# Mutating a nanobody against a ferredoxin domain protein

The target is the (2Fe-2S) ferredoxin domain-containing protein of Paenibacillus pinisoli.

Target sequence: MMDSLEKHVFICDGICCVKKGDAHEVIAAFREELKATGMAAKIKVSEVRCMSRCADAGSMVVYPEGVWYQGVSTDDVREIVQQHFIEDRPVQERVAYSLSEEGKFVRSPLFPSDETIV

Starting nanobody, numbered sequentially: QVQLVESGGGLVQAGASLRLSCAASGSRVNIENNIMGWYRQAPGKQRELVAAIFDGVGTTNYADSVKGRFTISRDRAKNMVYLQMNSLKPEDTAVYYCNFQYFSSYRLYSSWGQGTQVTVSS

Predicted structure:
Amino acid sequence: MMDSLEKHVFICDGICCVKKGDAHEVIAAFREELKATGMAAKIKVSEVRCMSRCADAGSMVVYPEGVWYQGVSTDDVREIVQQHFIEDRPVQERVAYSLSEEGKFVRSPLFPSDETIV
Amino acid sequence: QVQLVESGGGLVQAGASLRLSCAASGSRVNIENNIMGWYRQAPGKQRELVAAIFDGVGTTNYADSVKGRFTISRDRAKNMVYLQMNSLKPEDTAVYYCNFQYFSSYRLYSSWGQGTQVTVSS
Repeated sequence: MMDSLEKHVFICDGICCVKKGDAHEVIAAFREELKATGMAAKIKVSEVRCMSRCADAGSMVVYPEGVWYQGVSTDDVREIVQQHFIEDRPVQERVAYSLSEEGKFVRSPLFPSDETIV
Repeated sequence: QVQLVESGGGLVQAGASLRLSCAASGSRVNIENNIMGWYRQAPGKQRELVAAIFDGVGTTNYADSVKGRFTISRDRAKNMVYLQMNSLKPEDTAVYYCNFQYFSSYRLYSSWGQGTQVTVSS
């Protein structure tokens, strides 16, 4: 039931995310880990073709917090589920964009500038 | 909250080295998986990232203009971050700001220092 959802995760399965990363394997790993941790009723996973963030391939967005991950691989799945989905602390090393207190999207200083993106 | 105090700026000649320090303190300074960084702003220019370092495994990122010359490091036990600046050039002249970013719940918080002036003369 949607009443029990705490988060909605959108994972890119478009051509860029499949070719630059293992999007189908990542999605399967998230679904399995959510089942294994008992979080499947609280976390909805939707596959989406493209979110126009191919420079950040391996893209994953977490709603409602507005955290945009980049470069997500199967190796990251357990950490994201445990640290972010269960403990509510985003895995900052993989965050490409997040919302500031002022509600503006802020680029992570751990990744190259995004100045040319439209 | 996190309070940041920069030090180590000054006037140097081109080719010299400086080491900037930033002392972090406050109720959130020990929060895990934070990012500390150095930004700079020259007169009439926008503030730009110089270098950043992640708390966890120490992942770093550098602006292209400083790669190979600047090194960011941190001492987690002392809550200090450093910027070693070698082979300084006049275009490195700017006010250098320390920055501390962390998540509390899923919200990103950011704190800034007051800045320290670095001036590189020819």

All structures and binding effects described here are computed predictions rather than measurements.

## 1. R107Y

Q: Would R107Y, in CDR3, strengthen the binder's grip on the target?

A: No, predicted binding stays roughly where it is. Arginine only grazes target L99 and S100, whereas tyrosine lies against both and against target E101. The extra contact brings no clear benefit, and the starting design remains the current lead.

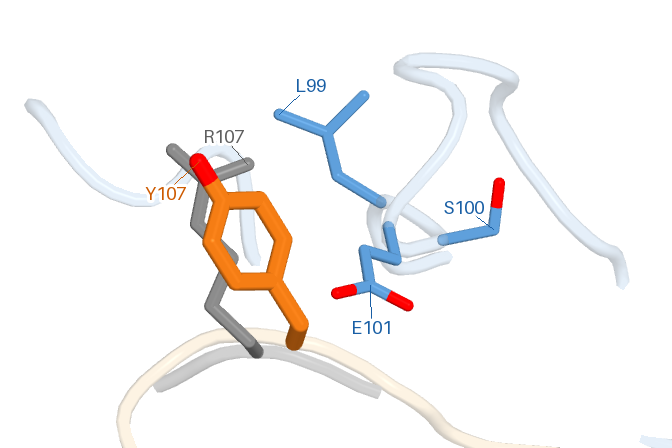
R107Y beside target L99, S100 and E101, with the old side chain gray, the new one orange and target residues blue. The close-ups each come from a single predicted structure, whose polar contacts are dashed; the text goes by what most predictions agree on, which may be fewer bonds.

## 2. S105G and Y109R

Q: Is the CDR3 mutant with S105G and Y109R worse at binding than the current lead?

A: No, it is predicted to be far better and becomes the current lead. Arginine keeps tyrosine's packing against target E101 and adds a salt bridge to it. Serine brushes target D88 and P90, glycine only P90. Nearby, binder R107 settles against target L99 and S100, and binder L108 gains a backbone-to-backbone hydrogen bond with target E101. Charge pairing is a plausible cause, but glycine's flexibility may also help seat the loop.

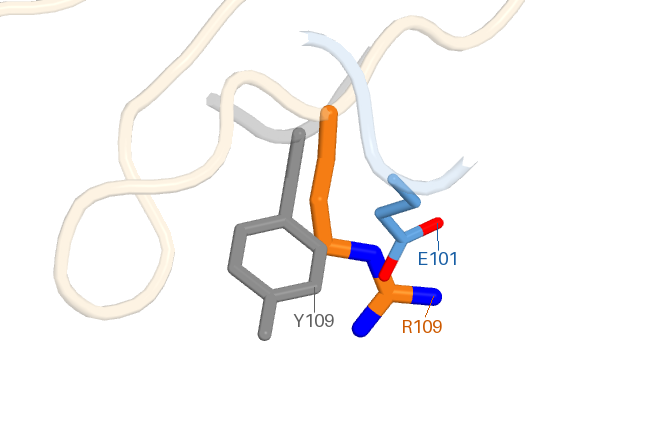
Y109R beside target E101.

## 3. F54S

Q: Rate F54S, in CDR2: helps, hurts, or neutral?

A: Neutral in the prediction, so it is not kept. Phenylalanine rests on target Q92, E93 and L110. Serine gives up Q92, still meets L110 and hydrogen-bonds to E93, while binder N33 gains a hydrogen bond to target Q83. These polar contacts may offset the lost ring.

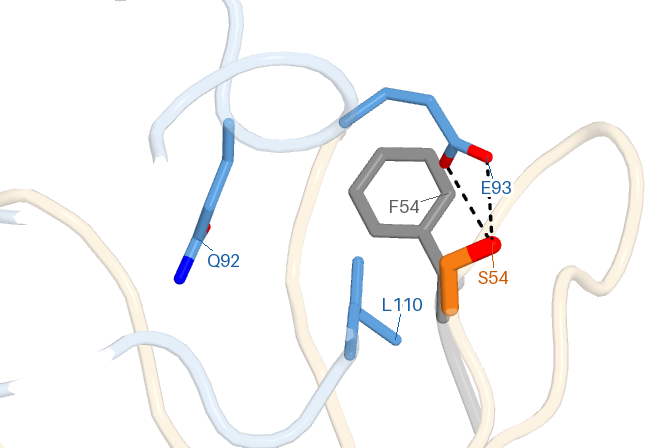
F54S beside target Q92, E93 and L110.

## 4. V57G and Y102W

Q: Would V57G in CDR2 and Y102W in CDR3 strengthen the grip?

A: Yes, they strengthen predicted binding, and both join the current lead. Glycine drops valine's faint contact with target E93, and tryptophan, like tyrosine, only skims target Q92. The gains lie elsewhere: binder T59 now meets target L110, and binder L108 meets target V106. The effect may therefore be indirect, and neither mutation can be credited alone.

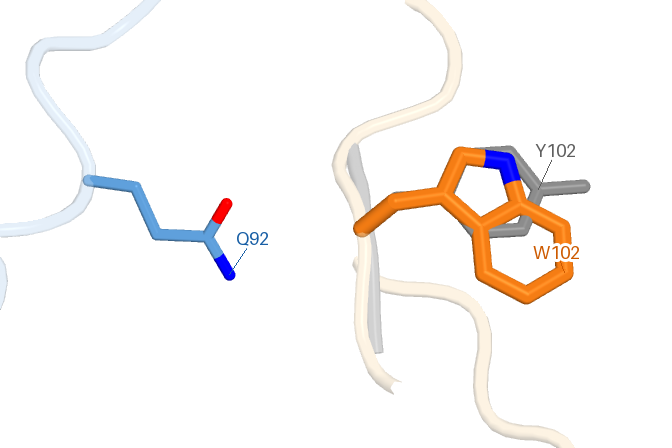
Y102W beside target Q92.

## 5. N30S and S110A

Q: Is the mutant with N30S in CDR1 and S110A in CDR3 a worse binder than the current lead?

A: No, it is computed to be equivalent. Neither position makes lasting contact with the target before or after, and neither mutation is kept.

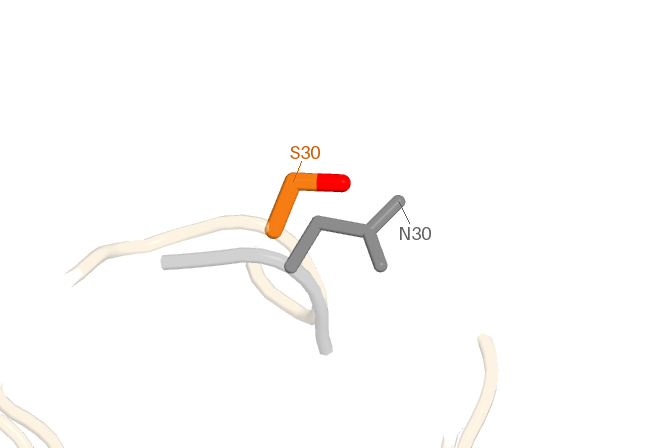
N30S, with no target residue close enough to draw.

## 6. S110A

Q: Rate S110A alone: helps, hurts, or neutral?

A: Neutral, as modelled. Neither serine nor alanine engages the target, so the hydroxyl appears dispensable. The current lead keeps serine.

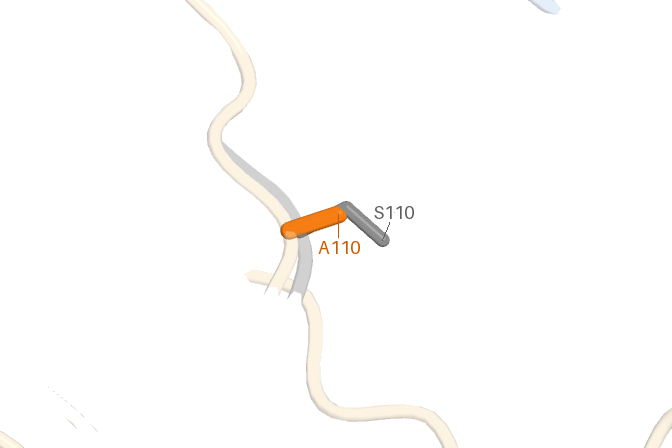
S110A, with no target residue near enough to show.

## 7. T59A and F103W

Q: Would T59A in CDR2 and F103W in CDR3 tighten the binder's hold?

A: No, the predicted hold is far weaker, and both are discarded. Alanine still touches target E93 but loses threonine's hydrogen bond to it and its packing against target L110. Phenylalanine sits among target P90, Q92, V95 and S98; tryptophan trades V95 for target V67 and hydrogen-bonds to Q92. Packing also disappears between binder N61 and target F111, and between binder Y106 and target P90. The missing hydroxyl, the bulkier ring or both could be responsible.

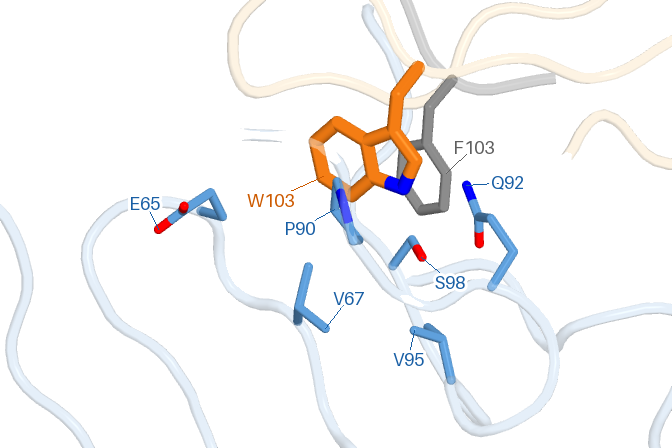
F103W among target E65, V67, P90, Q92, V95 and S98.

## 8. I31D

Q: Is the CDR1 mutant I31D worse at binding than the current lead?

A: No, it is predicted to be better and becomes the current lead. Isoleucine makes no stable target contact, while aspartate just reaches target R89. Binder N33 gains hydrogen bonds to the backbones of target P90 and Q92, and its own backbone bonds to Q92. Attraction toward the positive arginine may draw CDR1 into position, although no salt bridge appears.

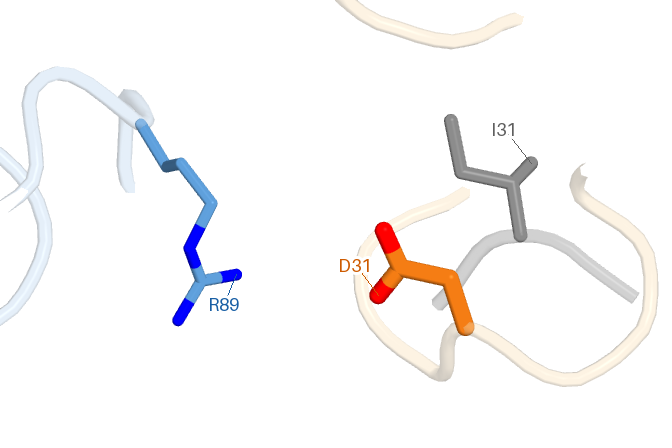
I31D beside target R89.

## 9. I53M and F54W

Q: Rate I53M with F54W, both in CDR2: helps, hurts, or neutral?

A: The pair hurts predicted binding and is dropped. Methionine, like isoleucine, only grazes target L110. Tryptophan keeps target E93 and L110 but leaves Q92. Binder T59 stops packing against target E93, and binder N61 against target F111, although the backbone of binder Q101 gains a hydrogen bond to target Q92. Either new side chain may disturb how CDR2 sits.

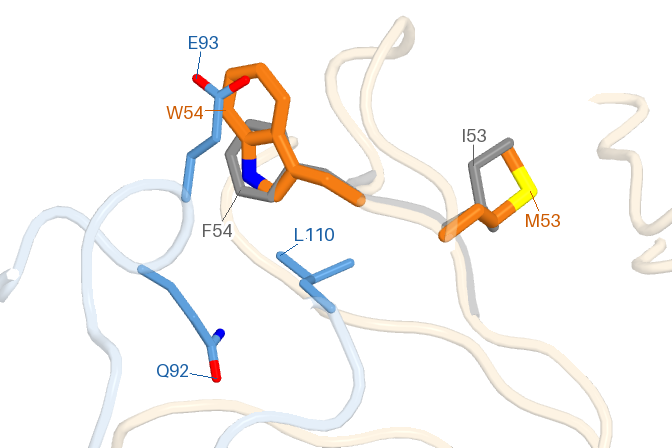
F54W and I53M beside target Q92, E93 and L110.

## 10. D55N and S104R

Q: Would D55N in CDR2 and S104R in CDR3 strengthen the grip?

A: No, modelled binding hardly moves, and the current lead stands. Binder position 55 stays off the target, and arginine brushes target E101 where serine has no lasting contact. Backbone hydrogen bonds form from binder Q101 to target Q92 and from binder L108 to target E101, while that from binder N33 to target Q92 is lost. These shifts may cancel.

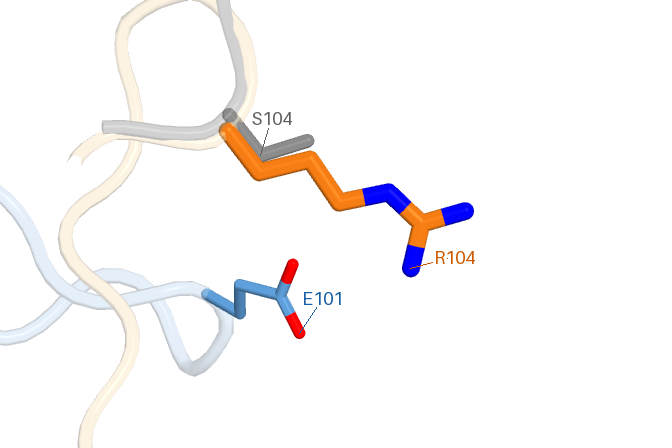
S104R beside target E101.

## 11. D55N

Q: Is the mutant with only D55N worse than the current lead?

A: No, its predicted binding is equivalent, and it is not kept. Neither side chain engages the target. Binder N33 again loses its backbone hydrogen bond to target Q92, suggesting that this bond matters little by itself.

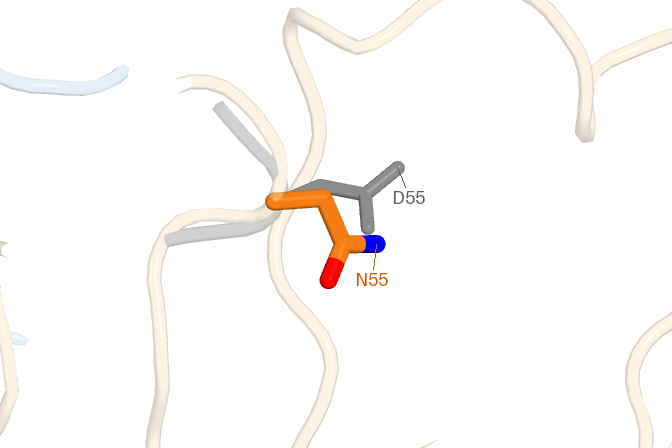
D55N, with no target residue within drawing distance.

## 12. R28I

Q: Rate R28I, in CDR1: helps, hurts, or neutral?

A: Neutral, by prediction. A positive side chain becomes a hydrophobic one, but neither holds on to the target, which probably explains the tolerance. The current lead is unchanged.

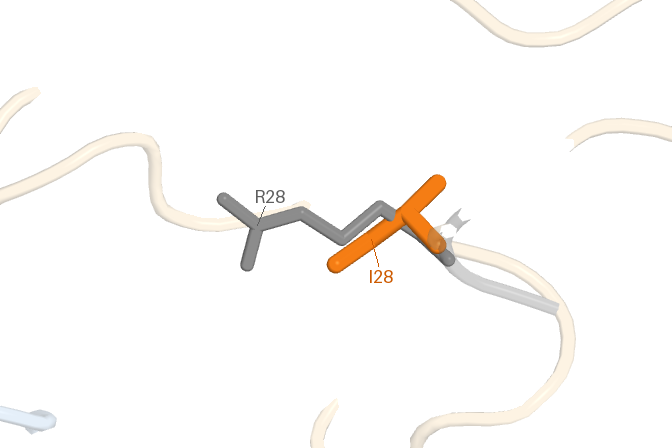
R28I, with no target residue close enough to show.

## 13. S104R

Q: Would S104R alone strengthen the binder's hold?

A: No, computed binding stays about level, so serine remains. Arginine now forms a salt bridge with target E101, which serine does not engage. Binder R109 already pairs with that glutamate, so another positive partner may add little.

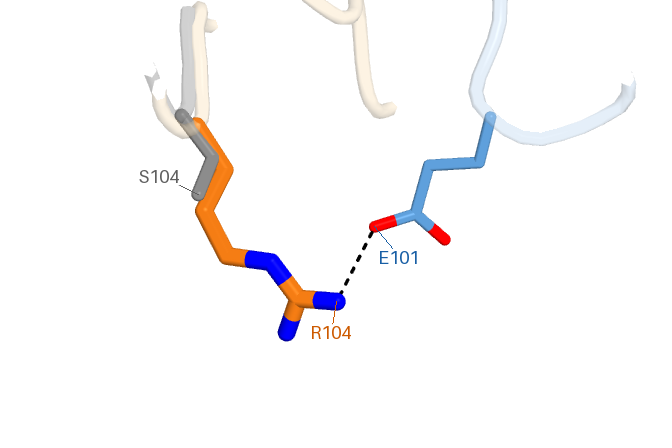
S104R as a single mutation, beside target E101.

## 14. E32R and S110E

Q: Is the mutant with E32R in CDR1 and S110E in CDR3 worse at binding than the current lead?

A: No, it is expected to be equivalent. One charge is reversed and another introduced, both at positions without stable target contact before or after. Neither is carried forward.

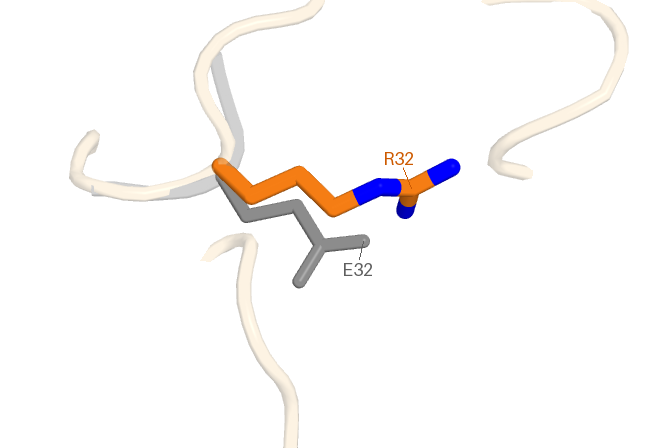
E32R, with no target residue near enough to draw.

## 15. M36L and D55N

Q: Rate M36L in CDR1 with D55N in CDR2: helps, hurts, or neutral?

A: Neutral in the model, and the current lead stays. Both positions remain out of regular contact with the target. As in the other D55N mutants, the backbone hydrogen bond from binder N33 to target Q92 goes without evident cost.

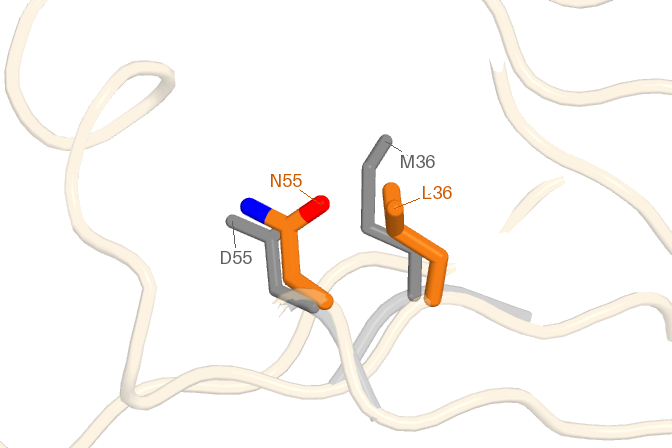
M36L and D55N, with no target residue close enough to draw.

## 16. I53T and F54R

Q: Would I53T and F54R, in CDR2, strengthen the grip?

A: No, they weaken the predicted grip and are dropped. Threonine, like isoleucine, skims target L110. Arginine forms a salt bridge with target E93 but abandons phenylalanine's packing against target Q92 and L110. Binder T59 shifts its packing from target E93 to F111, and the backbones of binder T59 and Q101 gain hydrogen bonds to target E93 and Q92, respectively.

Since F54S is tolerated in an earlier background, losing the ring seems an incomplete explanation. Both weaker mutants at binder position 54 put a longer side chain there and also replace binder I53, so either change could be at fault.

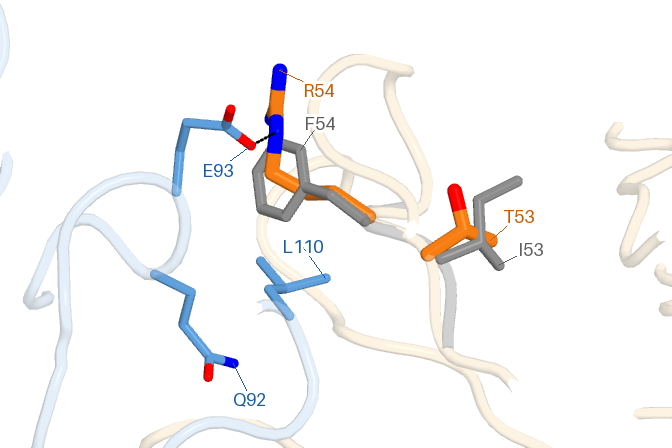
F54R and I53T beside target Q92, E93 and L110.

## 17. I35E

Q: Is the CDR1 mutant I35E worse at binding than the current lead?

A: Yes, it is predicted to be worse, so isoleucine stays. Glutamate retains the packing against target Q92, P109 and L110 and adds a hydrogen bond to Q92. Binder T59, Q101 and L108 gain backbone hydrogen bonds to target E93, Q92 and E101, respectively, while binder N33 loses its backbone bond to target Q92. The cost of burying a charge beside proline and leucine probably outweighs these gains.

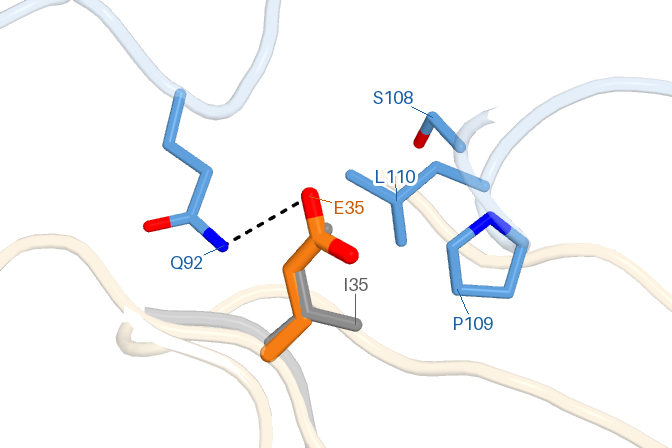
I35E beside target Q92, S108, P109 and L110.

## What this target wants

The best design carries I31D, V57G, Y102W, S105G and Y109R. It is predicted to bind far better than the start, with a confidently modelled interface.

Final sequence: QVQLVESGGGLVQAGASLRLSCAASGSRVNDENNIMGWYRQAPGKQRELVAAIFDGGGTTNYADSVKGRFTISRDRAKNMVYLQMNSLKPEDTAVYYCNFQWFSGYRLRSSWGQGTQVTVSS

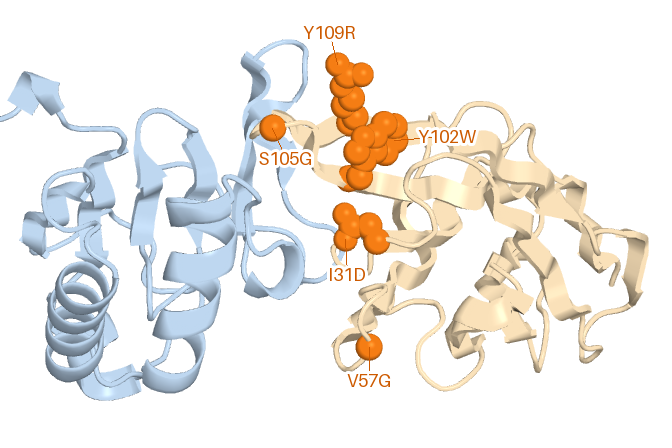
The final complex, with the target pale blue, the binder pale orange and side chains that differ from the start as orange spheres.

The predictions favor uncharged packing around target P109 and L110, supplied by binder I35, L49, A52, F54, T59, N61 and Q101. Binder T59 also hydrogen-bonds to target E93, and binder N61 to the target backbone. Serine is tolerated at binder position 54. In CDR1, aspartate is preferred at 31, near target R89, with binder N33 bonding to the backbones of target P90 and Q92.

In CDR3, the favored arrangement has binder F103 against target P90, Q92, V95 and S98, and the backbone of binder L108 paired with target L99. It combines glycine at 105 with arginine at 109, facing target E101. Binder G57 and W102 are likewise supported only as a pair.

The predictions argue against glutamate at binder position 35, T59A combined with F103W, and replacing I53 while lengthening residue 54. The mutations tried at binder positions 28, 30, 32, 36, 55, 104, 107 and 110 change little, and an added hydrogen bond or salt bridge does not by itself ensure better predicted binding.